Mutating a minibinder against a HicB family antitoxin

The target was a type II toxin-antitoxin system HicB family antitoxin from a Chloroflexota bacterium.

Target sequence: MRYTIVLEPEEDEVGGYAVSVPALPGCFSQGRTVDEALAHIREAIALHVGALRRDGERFPPDVTPIVAAVEVEPAEPQPVDATLFVDLDADEVPAGSLPG

Starting binder sequence: SERYERYFEKYSKTKRGAIIIFYVILRDTGSVEEALRIMEEGSKKYGPEALRYALEYLDEVVDFVRR

The two are predicted to dock like this:
Amino acid sequence: MRYTIVLEPEEDEVGGYAVSVPALPGCFSQGRTVDEALAHIREAIALHVGALRRDGERFPPDVTPIVAAVEVEPAEPQPVDATLFVDLDADEVPAGSLPG
Amino acid sequence: SERYERYFEKYSKTKRGAIIIFYVILRDTGSVEEALRIMEEGSKKYGPEALRYALEYLDEVVDFVRR
């Protein structure tokens, strides 16, 4: 059987890679290198699938994520009129006012 | 320990997530006793599921690690 995996660099002091399986929620591992992470996720997949079999559940089909990029412009902060802002926050910017 | 906290926060509410957390910790520590202690600590903060499923699947996970 074949399952797509996703590797992400760990950002903590330990480093390495976190790895997850889109088709198998809760199936994850990690490794100090890509090769170690791949070895560890193979083991985690085998355990996850073994537990599915024990429970009489069907093996999920693979899920292949689509990776894409979009360009965005950051939302501009609400303009602040320095002359009038002293009055209050409630009058000009009601429920939608979320200063950054 | 900070990694383990993230695992419990993200995965500990499901049977499969709890089983994998236990497996990862058991592989890291090499000790069933220590791994269960860590599962118990995680269950104090994130709910009883992690320890419960670790105990329920104890033999399966231990046998798997021994392969």

All structures and binding effects described here were computed, not measured.

The first step made two mutations in the binder's second helix, Arg16Tyr and Ile20Ala. Arg16 had lain against target His48, Ala51 and Leu52 and formed salt bridges with Asp55 and Glu57, while Ile20 had touched target Phe28, Ala44 and Leu47. The variant outperformed the start in silico and became the incumbent, the design to build on. Tyr16 kept the packing and hydrogen-bonded to target Asp55, and Ala20 touched only Phe28. Elsewhere, binder Tyr7 gained a hydrogen bond to target Glu10, and binder Glu56 a salt bridge to target Arg54. The smaller alanine may have let the helix settle better, though neither mutation was tested alone.

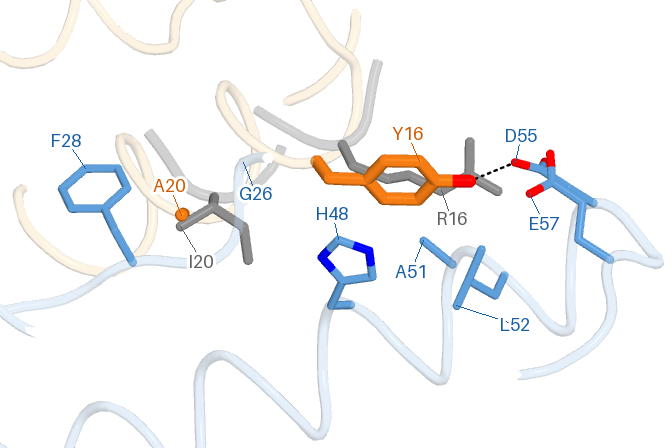
Arg16Tyr and Ile20Ala near target Phe28, His48 and Asp55, with old side chains gray, new ones orange and target residues blue. Throughout, dashed lines are the polar contacts of just the one model drawn; a bond that most other predictions lack is treated as absent in the text.

Step two combined Tyr23Leu and Arg27Asn, further along that helix. Both old residues had contacted target His40 and Glu43, with Tyr23 hydrogen-bonding to the glutamate and Arg27 pairing with its charge. This design scored far below the incumbent, and no reliable complex could be modelled. Removing both polar partners of target Glu43 at once may have been too costly.

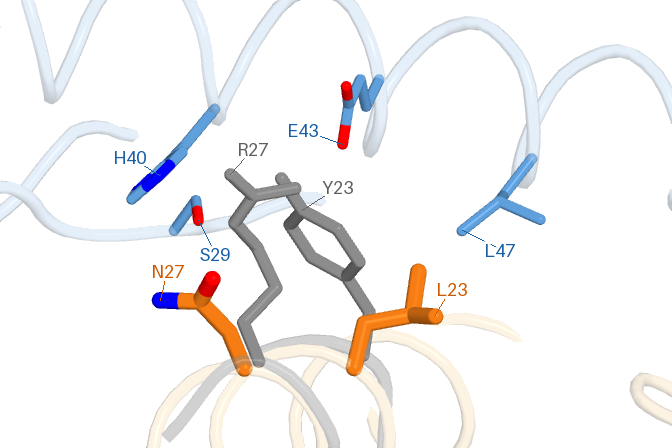
Tyr23Leu and Arg27Asn, overlaid on the earlier design's pose, beside target His40, Glu43 and Leu47.

Next came Tyr7Leu in the first helix and Glu60Asp in the fourth. Tyr7 had rested on target Phe28 while hydrogen-bonding to Glu10, and Glu60 had paired with target Arg54. Predicted binding was much weaker. Asp60 kept the salt bridge and Leu7 still met Phe28, but the hydrogen bond vanished, and binder Arg3 lost contacts with target Glu10, Asp12 and Val14. A looser hold on that target loop was a plausible cause.

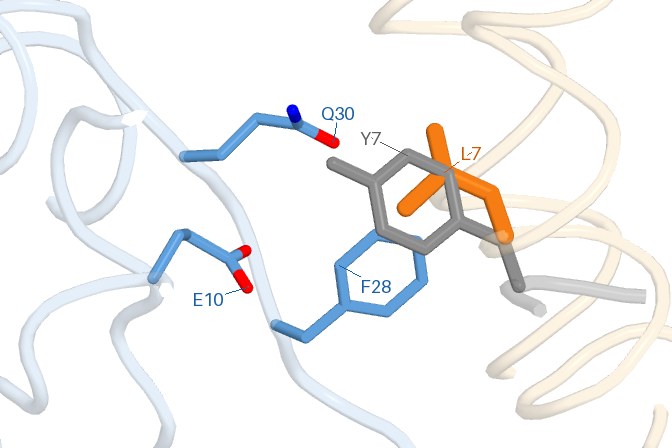
Tyr7Leu with target Glu10, Phe28 and Gln30.

Step four put Glu60His and Phe64Leu into the fourth helix, where Glu60 had bridged to target Arg54 and Phe64 had covered target Glu43, Ala46 and Leu47. The pair underperformed in silico. His60 offered Arg54 a hydrogen bond in place of the salt bridge, and Leu64 no longer reached Ala46. Giving up a negative charge opposite an arginine probably contributed.

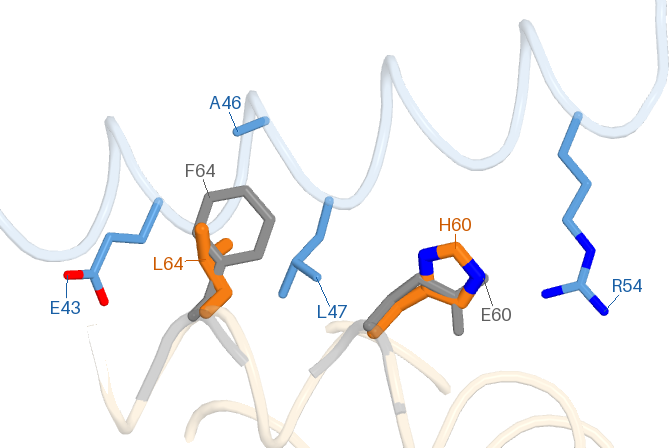
Glu60His and Phe64Leu facing target Glu43, Ala46, Leu47 and Arg54.

In step five, Tyr23Leu was paired with Gly47Asn. Tyr23 had leaned on target His40, Glu43 and Leu47, whereas binder Gly47 sat in a loop with no lasting target contact. The result scored above the incumbent, and both mutations were carried forward. Leu23 nestled against target Ala44 and Leu47, a nonpolar patch that suits leucine, while Asn47 stayed off the interface. Leucine was thus acceptable here, which cast suspicion on Arg27Asn, or the combination, in step two.

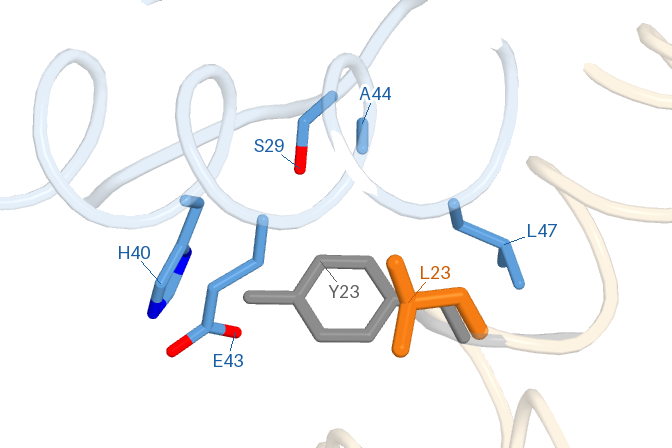
Tyr23Leu among target His40, Glu43, Ala44 and Leu47.

Step six introduced Arg3Tyr and Asp28Phe. Arg3, in the first helix, had touched target Glu10 and Val14, formed a salt bridge with Asp12 and hydrogen-bonded to the Gly15 backbone. Binder Asp28 had only grazed target Gln30. The variant was predicted to bind far more weakly. Tyr3 retained just Val14, and the new phenylalanine found no stable partner. The acidic loop likely preferred a flexible, positively charged side chain.

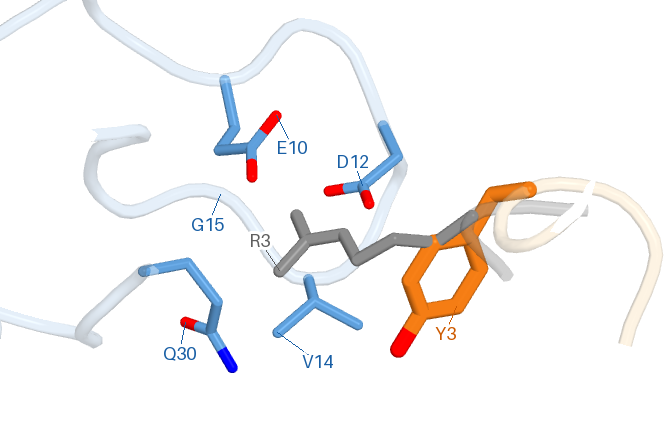
Arg3Tyr beside target Glu10, Asp12, Val14 and Gly15.

Val24Leu and Tyr57His followed. Val24, in the second helix, had sat on target Phe28, and Tyr57, in the fourth, had lain against target Ala51 and Arg54 with a hydrogen bond to Asp55. This step underperformed by a wide margin in silico. Leu24 spread onto target Ser29 and Gln30, His57 merely brushed Ala51, and binder Arg3 lost much of its grip on the loop. Either the lost tyrosine contacts or the added bulk at 24 could have been responsible.

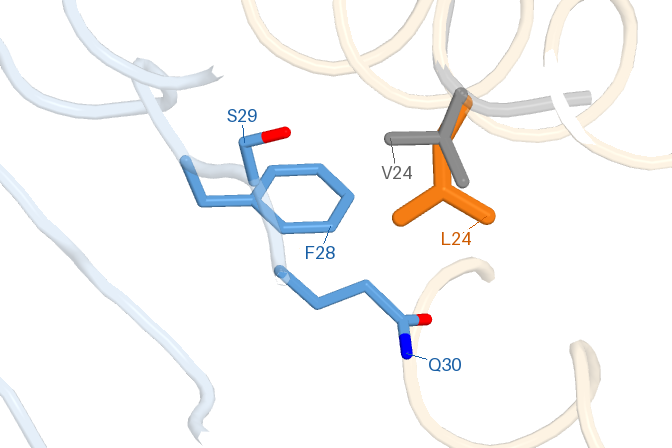
Val24Leu against target Phe28, Ser29 and Gln30.

Step eight tried Tyr7Phe and Leu23Met. Tyr7 had engaged target Glu10 and Phe28, and Leu23 target Ala44 and Leu47. The design scored below the incumbent. Phe7 touched target Phe28 and Gln30 but had no hydroxyl for Glu10, and Met23 added contact with Glu43. Binder Arg3 lost loop contacts as in step three, suggesting that the Tyr7 hydroxyl helped organize that corner.

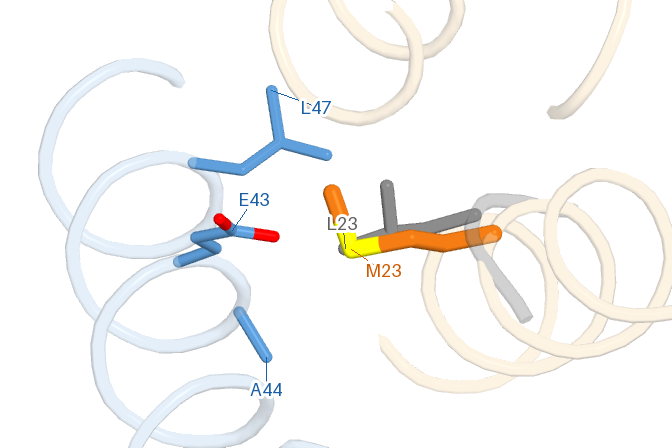
Leu23Met with target Glu43, Ala44 and Leu47.

The ninth step made Ala20Ile and Phe64Ile. Ala20 had touched only target Phe28, while Phe64 had spanned target Glu43, Ala46 and Leu47. The variant scored far below the incumbent and could not be placed on the target with confidence. Isoleucine at 20 may have crowded the middle of the interface, but the starting design had accommodated it, and the mutation at 64 confounded the comparison.

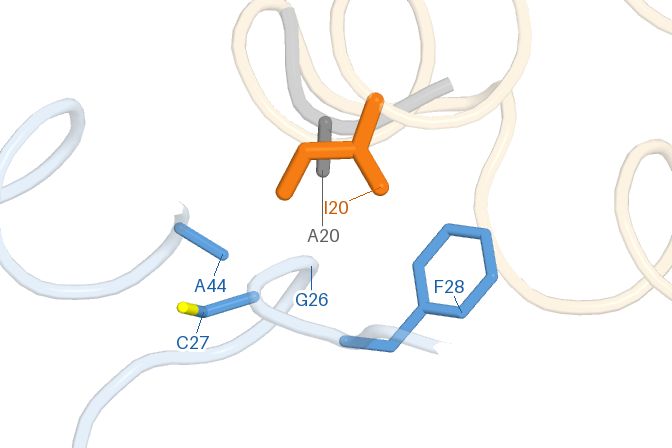
Ala20Ile near target Gly26, Cys27, Phe28 and Ala44.

Step ten brought Arg27Gln and Val61Tyr. Arg27 had held target His40 and formed a salt bridge with Glu43, and Val61, in the fourth helix, had touched target Leu47. Binding was predicted to be weaker. Gln27 stayed against His40 and hydrogen-bonded to Glu43. Tyr61 still met Leu47, but binder Phe64 lost its contact there, and binder Glu56 parted from target Arg54. The large ring may have displaced its neighbors.

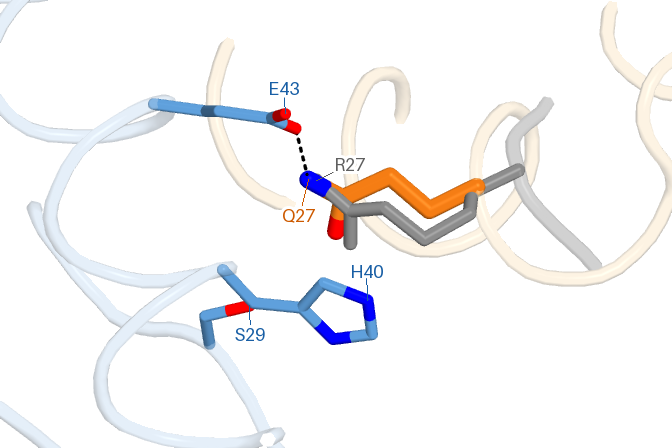
Arg27Gln beside target Ser29, His40 and Glu43.

Tyr16Asn and Tyr57Gln made up step eleven. Between them, these tyrosines had covered target His48, Ala51, Leu52 and Arg54, and each had hydrogen-bonded to Asp55. The variant greatly underperformed in silico, with no dependable binding mode. Small amides can hydrogen-bond, but they probably could not replace the broad surface the rings laid on the target helix.

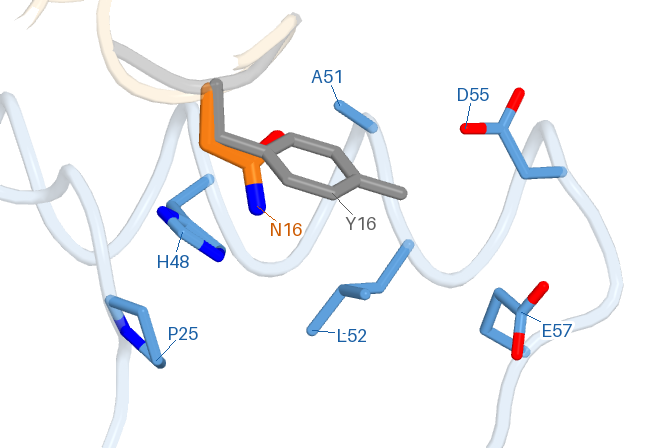
Tyr16Asn, superimposed on the earlier design's pose, near target His48, Ala51, Leu52 and Asp55.

Step twelve joined Tyr16Gly to Val24Leu. Tyr16 had rested on target His48, Ala51 and Leu52, and Val24 on target Phe28. Much weaker binding was predicted, and the binder's placement was uncertain. Glycine removes the side chain and tends to destabilize helices, which may have compounded any crowding from Leu24.

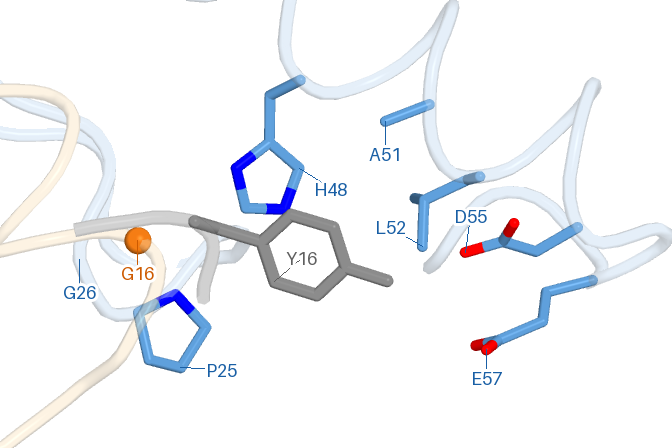
Tyr16Gly with target His48, Ala51, Leu52 and Asp55.

In step thirteen the mutations were Glu60Asp and Phe64Ile. Glu60 had paired with target Arg54, and Phe64 had lain across target Glu43, Ala46 and Leu47. This design was predicted to bind more tightly and became the incumbent. Asp60 preserved the salt bridge and Ile64 touched Glu43 and Leu47, while binder Glu56 lost its bridge to Arg54. These contacts did not explain the gain. Each mutation had earlier appeared in a much poorer variant, which now pointed toward their partners there, Tyr7Leu and Ala20Ile.

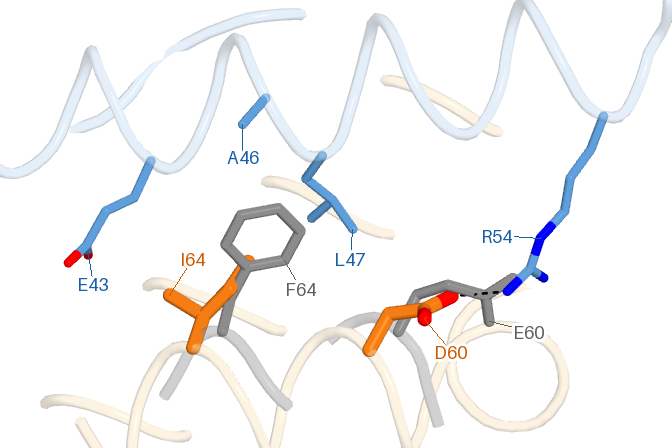
Glu60Asp and Phe64Ile facing target Glu43, Ala46, Leu47 and Arg54.

Step fourteen tested Arg6Lys and Arg27Leu. Arg6, in the first helix, had formed salt bridges with target Glu10 and Asp12, and Arg27 with target Glu43. The variant scored about level with the incumbent, which stayed. Lys6 kept the bridges, whereas Leu27 only touched target His40. Binder Arg3 lost loop contacts, but binder Val24 reached target Ser29 and Gln30, and binder Glu56 regained target Arg54. Gains and losses may have cancelled.

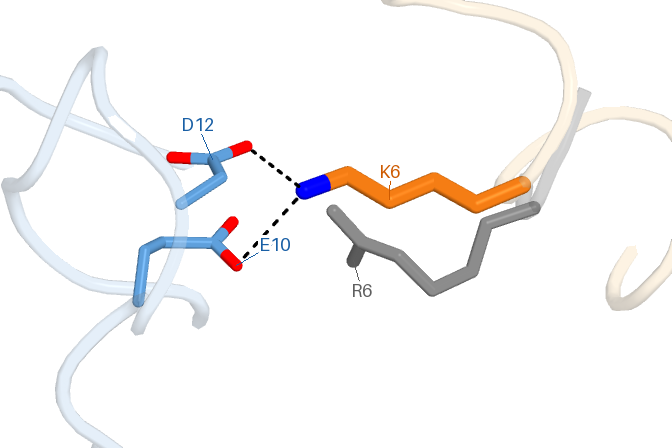
Arg6Lys opposite target Glu10 and Asp12.

Then came Arg6Ser and Tyr11Met, both in the first helix. Arg6 had paired with target Glu10 and Asp12, and Tyr11 had covered target Gly26 and Phe28. The combination underperformed in silico. Met11 kept the same neighbors, but Ser6 made no lasting contact, and binder Val24 came off Phe28. Since lysine had been tolerated at 6, the lost positive charge was a likely cause.

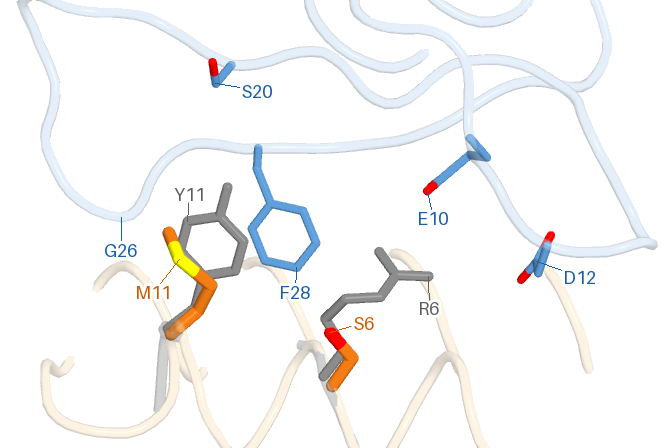
Arg6Ser and Tyr11Met with target Glu10, Asp12, Gly26 and Phe28.

Step sixteen restored two starting residues through Tyr16Arg and Leu23Tyr. Tyr16 had contacted target His48, Ala51, Leu52 and Asp55, and Leu23 target Ala44 and Leu47. Predicted binding was essentially unchanged, so the incumbent remained. Arg16 kept the packing and bridged to target Asp55 and Glu57, while Tyr23 added hydrogen bonds to target Glu43 and the His40 backbone. Both sites seemed to accept either residue, unless opposing effects offset each other.

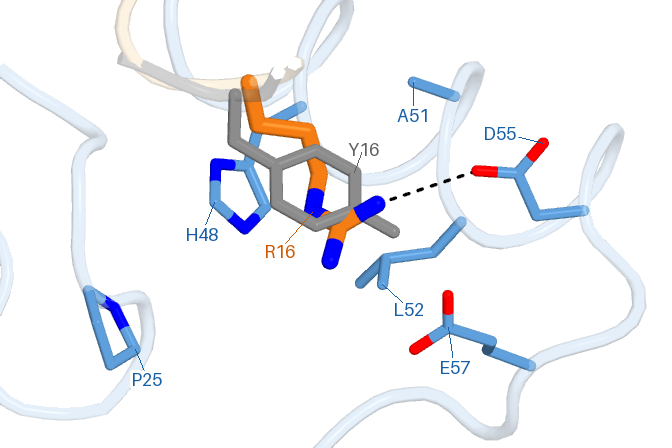
Tyr16Arg near target His48, Leu52, Asp55 and Glu57.

Step seventeen paired Tyr16Phe with Val24Leu. The Tyr16 side chain had hydrogen-bonded to target Asp55, and Val24 had touched target Phe28. The design scored below the incumbent. Phe16 kept the ring's packing and added target Gly26 but lacked the hydrogen bond. Leu24 moved from Phe28 to target Gln30, and binder Arg3 lost loop contacts. Every variant with Leu24 had underperformed, hinting at a poor fit, although it was never tested alone.

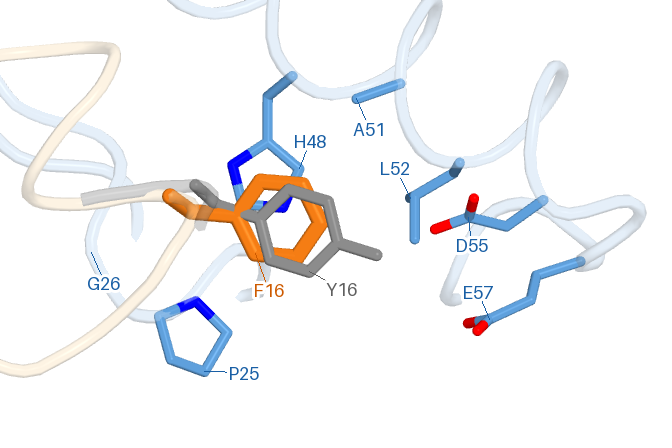
Tyr16Phe among target Gly26, His48, Ala51, Leu52 and Asp55.

The best design overall came from step thirteen and was predicted to bind far more tightly than the start, in a confidently modelled complex. It carried Arg16Tyr, Ile20Ala, Tyr23Leu, Gly47Asn, Glu60Asp and Phe64Ile.

Final binder sequence: SERYERYFEKYSKTKYGAIAIFLVILRDTGSVEEALRIMEEGSKKYNPEALRYALEYLDDVVDIVRR

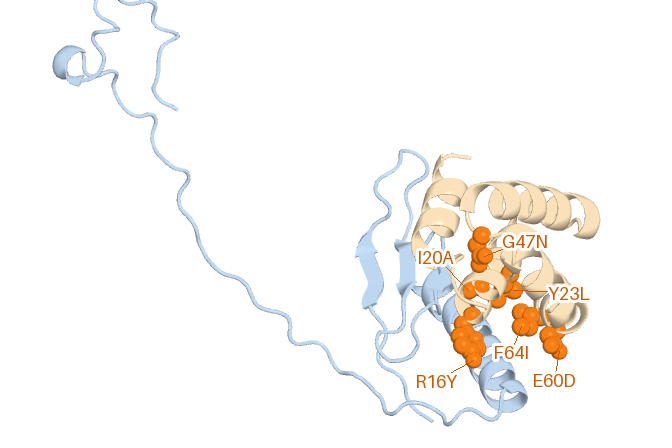
The whole final complex, with the target pale blue, the binder pale orange and side chains that differ from the start as orange spheres.

The predictions favored a binder with a nonpolar center over target Phe28, Ala44 and Leu47. Binder Tyr7, Tyr11, Ala20, Ile21 and Val24 surrounded Phe28, while binder Ile19, Leu23, Val61 and Ile64 covered Leu47. Compact side chains appeared preferable at 20, 24 and 61, and position 23 accommodated leucine or tyrosine. Along target His48 to Asp55, the better designs had a large residue at 16 able both to pack and to make polar contacts, tyrosine or arginine, alongside Tyr57.

At the edges, the predictions favored complementary charge: binder Arg3, a positive residue at 6 and the Tyr7 hydroxyl toward the loop bearing target Glu10 and Asp12, and an acidic residue at 60 toward target Arg54. Binder Lys15, never varied, paired with target Asp55, and binder Arg27 with target Glu43, though leucine was tolerated at 27 in one pairing. The changes to avoid, all inferred from paired mutations, were enlarging 20, 24 or 61, shrinking 16 or 57 to small residues, placing amides at 27, and removing the polar groups that held the acidic loop.